Designing an antibody Fv against a HicB family antitoxin

The target is a type II toxin-antitoxin system HicB family antitoxin from Poribacteria bacterium.

Target sequence: MVAMGYKDYIAHIFYSEEDGCFVGDLVGIRDIVCFHADSLEEIRTVFEETVNDYVLMCEELGRPAQKPVLENQAVAAG

Starting Fv, numbered sequentially along each chain: VH: QVQLQQSGPELVRPGASVKISCKASGYISPRSTMNWVKQRPGQGLEWIGWIGPDDGETKYNEKFKGKATLTVDKSSSTAFMQLSSLTSEDSAVYFCATREPNGKEYWGQGTTVTVSS VL: DIVMTQAAFSNPVTLGTSASISCRSSKSVVNSNGNNRLYWYLQRPGQSPQLLIYRASNRASGVPDRFSGSGSGTDFALRISRVEAEDVGVYYCGQNRDYSDTFGTGTKLELK

In silico complex, binder last:
């Protein structure tokens, strides 16, 4: 599993033997947003496009895109 | 393809409350917003707020906080707006409207609320 | 709040001629993603508003190409070529840059 970041979003990427491709999911948000690509070279581009499309879709619906909940940013005040 | 059907006209007394409904038929995106808009006779449009039909999240125009309360019933695909402490200023047509991707919007037919003097 | 300003009436127009309706915002309606969060509606007498233009210049589905939007930032215009009788009504601009809508006061388009 590989993690990638773009515009505050994090994706977890893995190879799916069943699908024969790389699969990625945005983490830390309630919406289900996933993507795939045939190679690691392609997956970064697809990831970034997916994030941009998700944000644009939320804008068109009239509400802000969800921001990731970063649990490893433990309560800083504590 | 989405149709929004609003409840019928309301004649109410000052100081009372009224609850009007907006039922959606057809597919609505999970993160859609159901917006409510006020239009007094002979006047323009005024946005009240929106509610997410799937998650119940709301955003209100500050002018309408304390006046309007937005709720949803997911099982019936129906959004509601309650108006409280009615005055003659609340007499208006109230519309519901949903936004969808790619510049699609669907509007209800409007519900006339008349607050008797 | 972002205030949207429109004149209450357009100059009366003759059928088949062009009309232009202006809208000005008190602040830029460009959001953090660089999109003009401006839209145009037509409300015909006795009807619900109908979306005509979104993101300043994109026609909504089913809207004739004689409607076009222009402008950026704070100054916007809706142009109607070859005005038809069905175009009579009140035109509203609106914005939702911060996910809170505000509308202009409306501009009535009248024939003749």
């Amino acid at each position: 599993m590989v993690a990638m970041g773009y515009k505050d979003y994090i994706a977890h990427i893995f190879y799916s033997e069943e699908d024969g491709c790389f699969v990625g999911d945005l983490v830390g948000i309630r919406d289900i947003v996933c993507f795939h690509a045939d190679s690691l070279e392609e997956i970064r581009t697809v990831f970034e496009e997916t994030v941009n499309d998700y944000v644009l879709m939320c804008e068109e619906l009239g509400r802000p895109a969800q921001k990731p909940v970063l649990e490893n940013q433990a309560v800083a005040a504590g | 393809q989405v149709q929004l059907q609003q409840s019928g006209p309301e004649l109410v007394r000052p100081g009372a409350s009224v609850k009007i409904s907006c039922k959606a038929s057809g597919y609505i995106s999970p993160r859609s917003t159901m917006n409510w808009v006020k239009q007094r006779p002979g006047q323009g449009l005024e946005w009240i707020g929106w509610i997410g039909p799937d998650d119940g999240e709301t955003k209100y125009n500050e002018k309408f906080k304390g006046k309007a309360t937005l709720t949803v019933d997911k099982s019936s695909s129906t959004a509601f707006m309650q108006l409280s402490s009615l005055t003659s200023e609340d007499s208006a047509v109230y519309f519901c409207a949903t936004r969808e991707p790619n510049g699609k919007e669907y509007w209800g037919q409007g519900t006339t609320v008349t607050v008797s003097s | 709040d972002i205030v949207m300003t429109q004149a209450a009436f357009s100059n009366p127009v003759t059928l088949g001629t062009s009309a232009s309706i202006s809208c000005r915002s008190s602040k830029s309606v460009v959001n953090s993603n660089g999109n003009n969060r401006l839209y145009w509606y037509l409300q015909r007498p006795g009807q619900s508003p109908q979306l005509l233009i979104y993101r300043a210049s994109n026609r909504a589905s089913g809207v004739p190409d004689r409607f076009s939007g222009s402008g950026s930032g704070t100054d916007f215009a809706l142009r109607i070529s070859r005005v038809e009788a069905e175009d009579v009504g009140v035109y509203y601009c609106g914005q939702n840059r911060d996910y809170s809508d505000t509308f202009g006061t409306g501009t009535k388009l009248e024939l003749k």

All structures and binding effects described here are computed predictions, and none has been measured.

Trial 1 combines VH E100V and G103D with VL N33L, giving a poorer predicted binder than the starting design. VH Glu100 and Gly103 only graze the target, whereas VL Asn33 hydrogen-bonds to target Glu59. A leucine side chain cannot make that bond, and the new aspartate may repel target Glu60. Both reasons are inferences, since the variant has no reliable modelled position on the target.

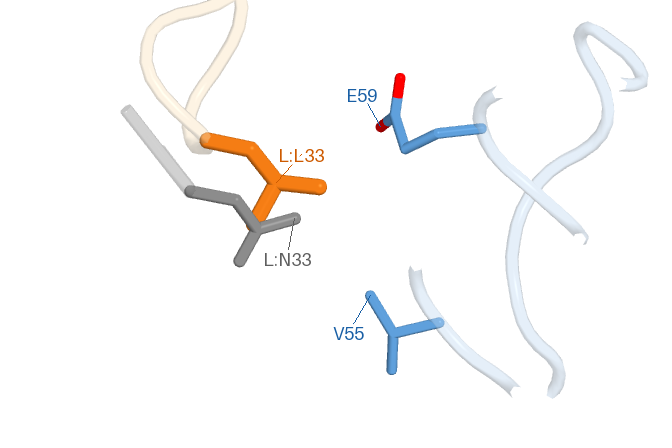
VL N33L near target Val55 and Glu59, with the old side chain gray, the new one orange and target residues blue. Each close-up shows one of several predicted models, with close polar atoms joined by dashes; a bond that most other predictions lack is treated as absent in the text.

Trial 2 makes VH S32G and D55N with VL Y99S, and predicted affinity is much lower. In the parent sequence, the best design so far, VH Asp55 forms a salt bridge with target Arg63, and VL Tyr99 lies against the target loop of Gly62, Arg63 and Pro64. The variant cannot be placed with confidence, but losing both the charge and the ring plausibly loosens the hold on this loop.

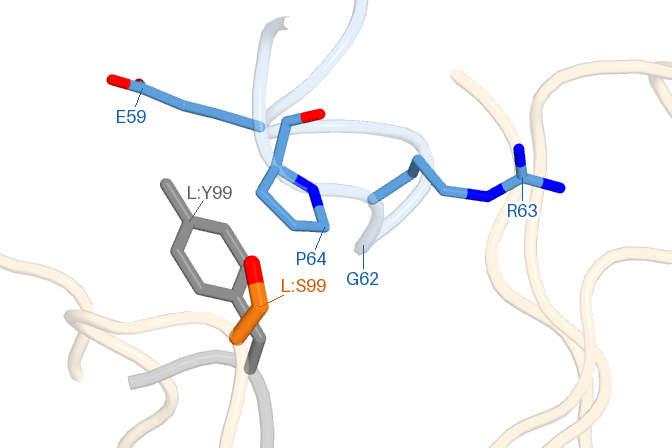
VL Y99S with target Glu59, Gly62, Arg63 and Pro64.

Trial 3, VL R37L and R55A, ranks far worse. VL Arg37 hydrogen-bonds to the backbone of target Glu59, and VL Arg55 pairs with target Glu60. Nonpolar side chains can do neither at this acidic helix end, which may be why no dependable complex emerges.

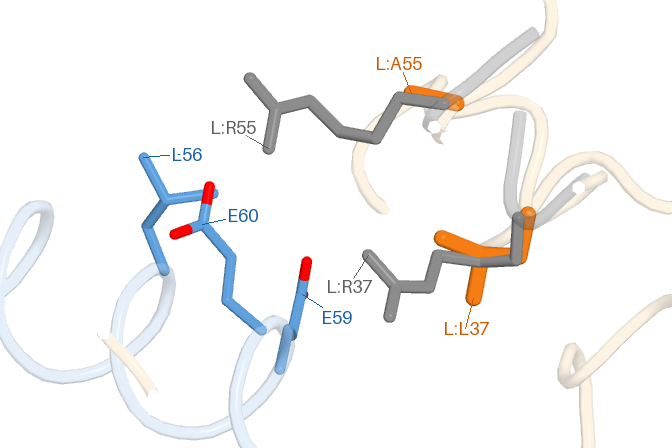
VL R37L and R55A overlaid on the parent pose, with target Leu56, Glu59 and Glu60.

Trial 4 introduces VH W50L, P101G and G103A with VL Y99I, and comes out far behind in the prediction. In the parent sequence, VH Trp50 and VL Tyr99 both rest on target Arg63, while VH Pro101 covers target Met57 and Leu61. The new binding mode is uncertain. Smaller side chains probably give up contact surface, and glycine in place of proline may make CDR-H3 more flexible.

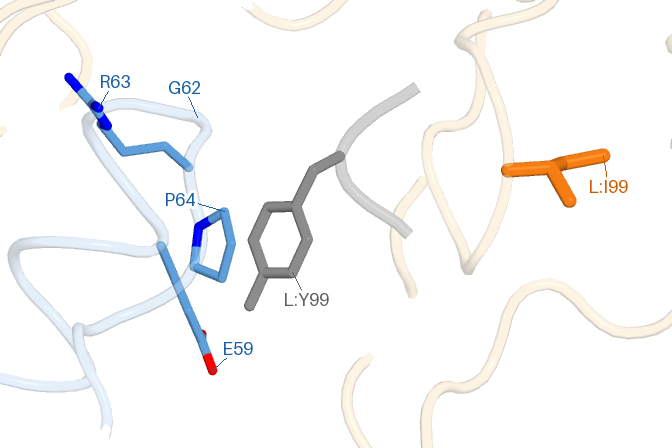
VL Y99I overlaid on the parent pose, with target Glu59, Gly62, Arg63 and Pro64.

Trial 5 makes VH R31K and T33P with VL N35W, and the result is a better predicted binder. VH Lys31 keeps the salt bridge to target Asp31 and now reaches target Met57. VH Pro33 sits against target Leu61, whose backbone the threonine had hydrogen-bonded. VL Trp35 exchanges a hydrogen bond to target Glu59 for packing across Leu56, Glu59 and Glu60. Broader coverage of the helix may outweigh the lost bonds, which include that of VL Asn33, though no single substitution can be credited. All three enter the parent sequence.

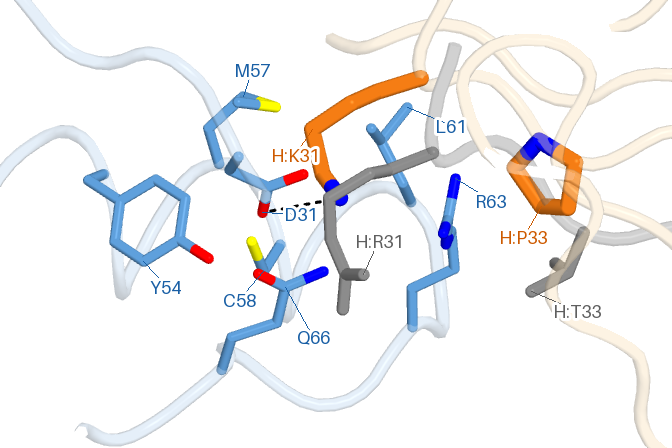
VH R31K and T33P with target Asp31, Tyr54, Met57, Cys58, Leu61, Arg63 and Gln66.

Trial 6 brings together VH K31G and R99A with VL N31D and Y99R. It ranks far worse, and its placement is unreliable. Glycine cannot form the salt bridge from VH Lys31 to target Asp31, and VL Asp31 would put a negative charge where asparagine hydrogen-bonds to target Glu59. VL Tyr99, which now also bonds to that glutamate, is lost too. Any of these could contribute.

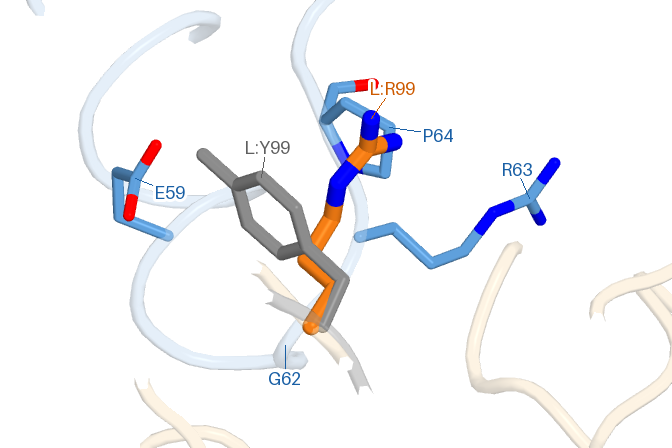
VL Y99R overlaid on the parent pose, with target Glu59, Gly62, Arg63 and Pro64.

Trial 7 pairs VH R99Y with VL Y99M, and is a much poorer predicted binder. VH Arg99 only brushes target Leu61, so the more evident loss is the ring and hydroxyl of VL Tyr99, which methionine lacks. Without a trustworthy structure, however, crowding by the new VH tyrosine remains possible.

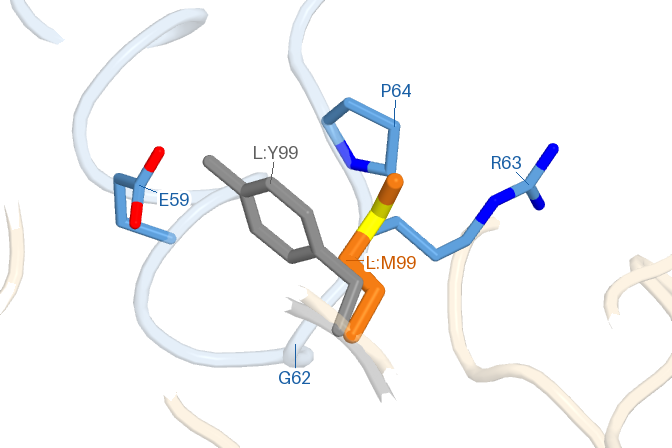
VL Y99M overlaid on the parent pose, with target Glu59, Gly62, Arg63 and Pro64.

In trial 8, with VL N31R and Y99V, predicted affinity is lower. VL Arg31 turns a hydrogen bond with target Glu59 into a salt bridge. VL Val99 still touches target Gly62, Arg63 and Pro64, but loses the tyrosine's bond to and packing on Glu59. One reading is that the added charge pair does not make up for the tyrosine's reach.

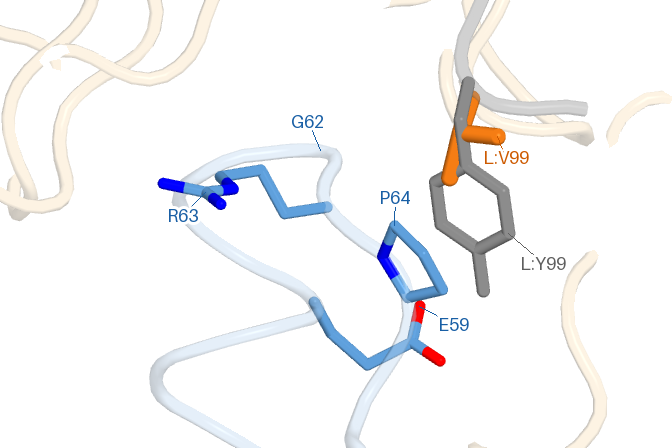
VL Y99V with target Glu59, Gly62, Arg63 and Pro64.

Trial 9, VH D54E with VL Y99D, falls far behind in the prediction. VH Asp54 pairs with target Arg63 but lies near target Asp31, and glutamate retains the charge behind both effects. Aspartate at VL 99 would face target Glu59 with a like charge and no ring. That seems the likelier problem, although the variant's position is unresolved.

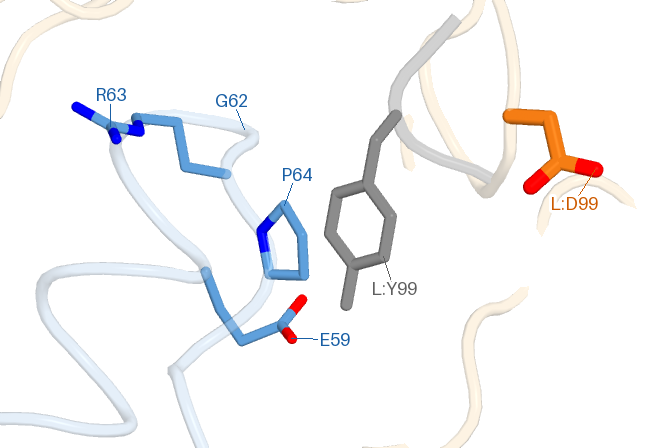
VL Y99D overlaid on the parent pose, with target Glu59, Gly62, Arg63 and Pro64.

Trial 10 combines VH D55E with VL W35G and Y99R, and predicted affinity is far lower. The VL substitutions remove aromatic rings from both the target helix and the loop after it. Lengthening VH Asp55 might also disturb its bonds to target Arg63 and Gln66. No convincing complex is available to separate these explanations.

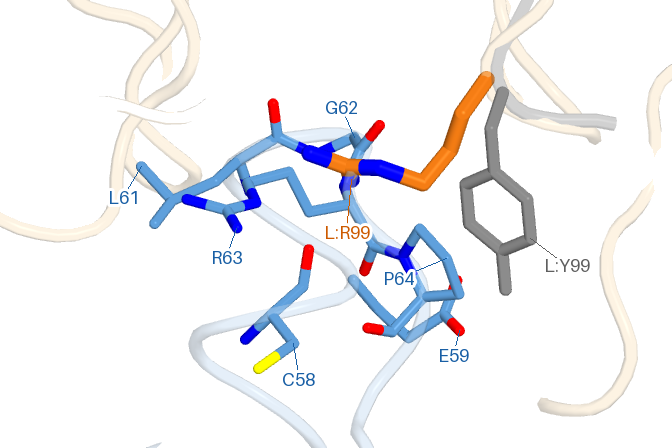
VL Y99R overlaid on the parent pose, with target Cys58, Glu59, Leu61, Gly62, Arg63 and Pro64.

Trial 11 makes VH S29D and VL R37H, and ranks better. VH position 29 has no steady target contact before or after. VL Arg37 had both a salt bridge and a backbone hydrogen bond with target Glu59, which histidine hardly reaches. Elsewhere, VH Lys31 gains packing on target Leu61, and VH Asp55 is no longer close to the like-charged target Asp31. These shifts may help, but contacts at the substituted sites do not explain the gain. Both substitutions are carried forward.

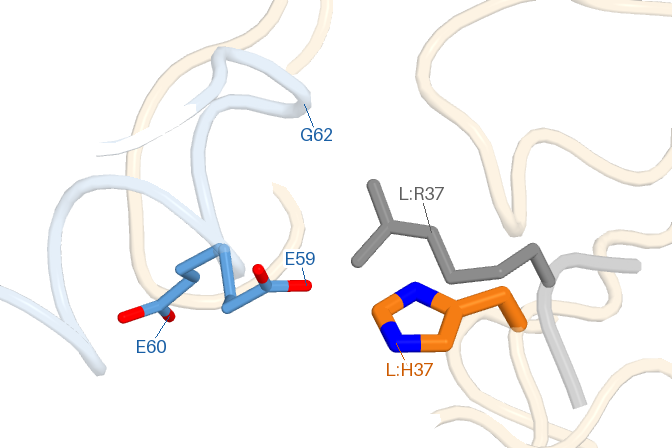
VL R37H with target Glu59, Glu60 and Gly62.

Trial 12 introduces VH P30M, S32L, E57D and N102L, yielding a poorer predicted binder. VH positions 30 and 32 make little contact either way, and VH Asp57 preserves the salt bridge with target Arg63. The pose changes, though: VH Leu102 lies on target Thr45, Val46 and Glu49, whereas the asparagine's backbone bonded to target Glu60. The leucine may favor a different, less suitable arrangement.

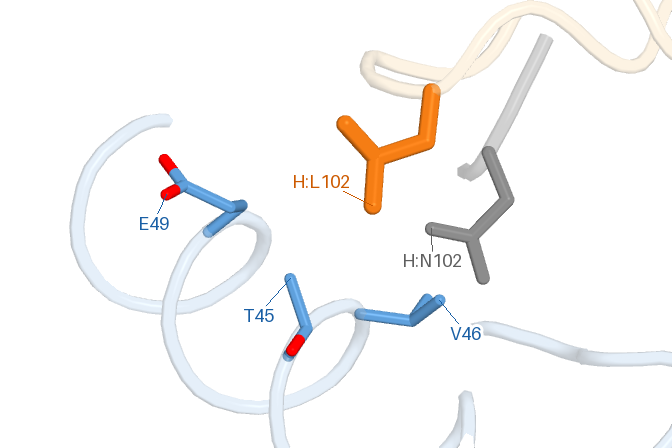
VH N102L, with the old binder overlaid on the new pose, beside target Thr45, Val46 and Glu49.

Trial 13 combines VH D54A with VL N33H, S100T and D101F, and comes out ahead in the prediction. VL His33 hydrogen-bonds to and rests on target Glu59, where asparagine had been touching target Leu56. VH Ala54 gives up a salt bridge to target Arg63 but removes a negative charge near target Asp31. VL positions 100 and 101 remain without steady target contact. Meanwhile VH Lys31 loses its salt bridge and Leu61 contact, and instead meets target Tyr54 and the backbone of Ile32. The new bonds could account for the gain, but no substitution is tested alone. All four join the parent sequence.

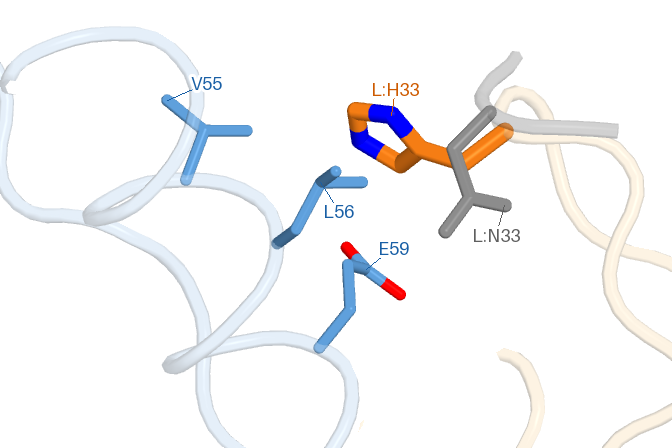
VL N33H with target Val55, Leu56 and Glu59.

Trial 14 makes VH D29N and N102P with VL R55I, and ranks far worse. In the parent sequence, VH Asp29 now touches target Met57, while the VH Asn102 backbone and VL Arg55 both engage target Glu60. Proline has no backbone NH and isoleucine no charge, so that glutamate may lose both partners, though the variant's structure is too uncertain to confirm it.

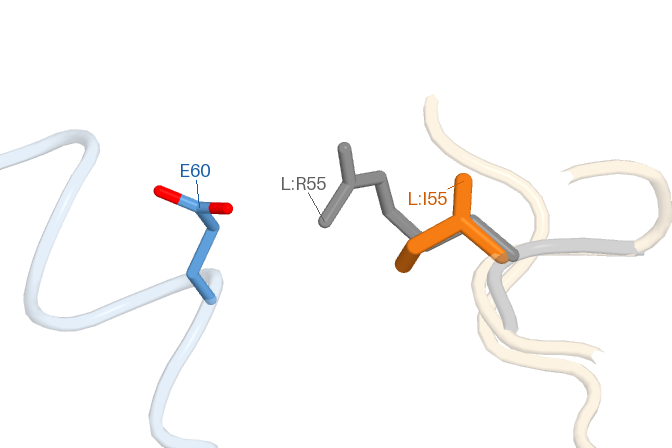
VL R55I overlaid on the parent pose, with target Glu60.

Trial 15 restores starting residues through VH K31R and VL H33N, W35N and H37R. Predicted affinity is lower. VH Arg31 lacks the lysine's contacts with target Ile32 and Tyr54, VL Asn33 only skims target Glu59, and VL Asn35 loses the tryptophan's packing on the helix. VL Arg37 bonds to the backbone of Glu59, replacing a hydrogen bond that histidine now makes to that residue. This supports the newer residues as a group.

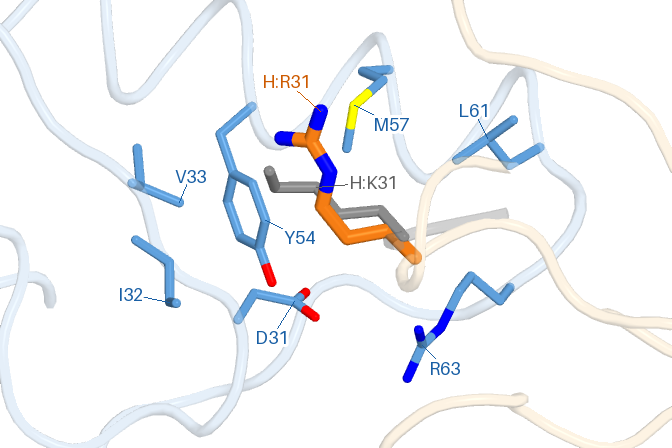
VH K31R with target Asp31, Ile32, Val33, Tyr54, Met57, Leu61 and Arg63.

Trial 16, VH P33F with VL R55L and Y99W, is a far poorer predicted binder. Each new side chain touches the same target residues as before, including VH Phe33 on Arg63. Yet VL Leu55 makes no salt bridge to target Glu60, VL Trp99 makes no hydrogen bond to target Glu59, and VH Trp50 comes away from target Arg63. Packing alone appears insufficient at these glutamates.

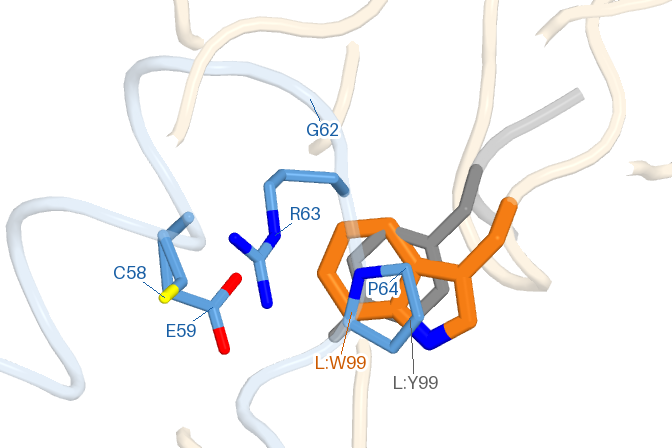
VL Y99W with target Cys58, Glu59, Gly62, Arg63 and Pro64.

The best design is that of trial 13, carrying VH S29D, R31K, T33P and D54A with VL N33H, N35W, R37H, S100T and D101F. It ranks far better than the start, and its interface is predicted with moderate confidence.

Final sequence: VH: QVQLQQSGPELVRPGASVKISCKASGYIDPKSPMNWVKQRPGQGLEWIGWIGPADGETKYNEKFKGKATLTVDKSSSTAFMQLSSLTSEDSAVYFCATREPNGKEYWGQGTTVTVSS VL: DIVMTQAAFSNPVTLGTSASISCRSSKSVVNSHGWNHLYWYLQRPGQSPQLLIYRASNRASGVPDRFSGSGSGTDFALRISRVEAEDVGVYYCGQNRDYTFTFGTGTKLELK

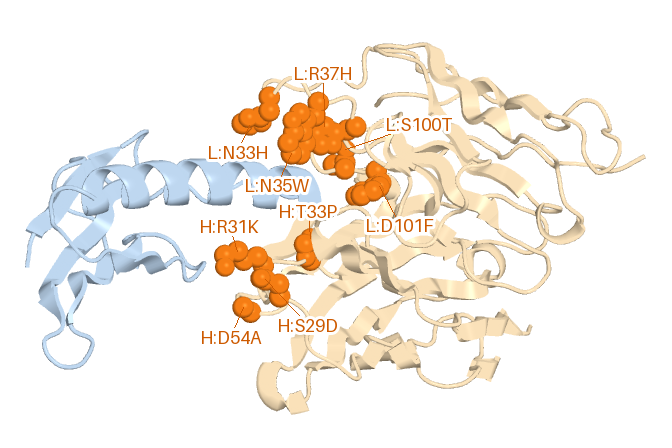
The final complex, with the target pale blue, the binder pale orange and side chains that differ from the start as orange spheres.

The predictions favor a binder that surrounds the target's acidic helix end and the loop after it. Target Glu59 suits hydrogen-bonding side chains, here VL Asn31, His33, His37 and Tyr99. Target Glu60 suits a positive charge at VL 55 and a backbone bond from VH Asn102. Broad rings supply packing, with VL Trp35 on the helix and VL Tyr99 and VH Trp50 on the loop. VH Arg99 and Pro101 cover target Leu61, VH Pro33 meets Arg63, the long side chain of VH Lys31 reaches Ile32 and Tyr54, and VH Asp55 and Glu57 hydrogen-bond to Gln66.

Because substitutions always come in groups, advice on single positions is an inference. The predictions most consistently disfavor replacing VL Tyr99, even with tryptophan, and putting a nonpolar residue at VL 55. More tentatively, they argue against leucine or proline at VH 102 and against new negative charges facing target Glu59 and Glu60. They favor adding packing on the helix while keeping polar partners for both glutamates.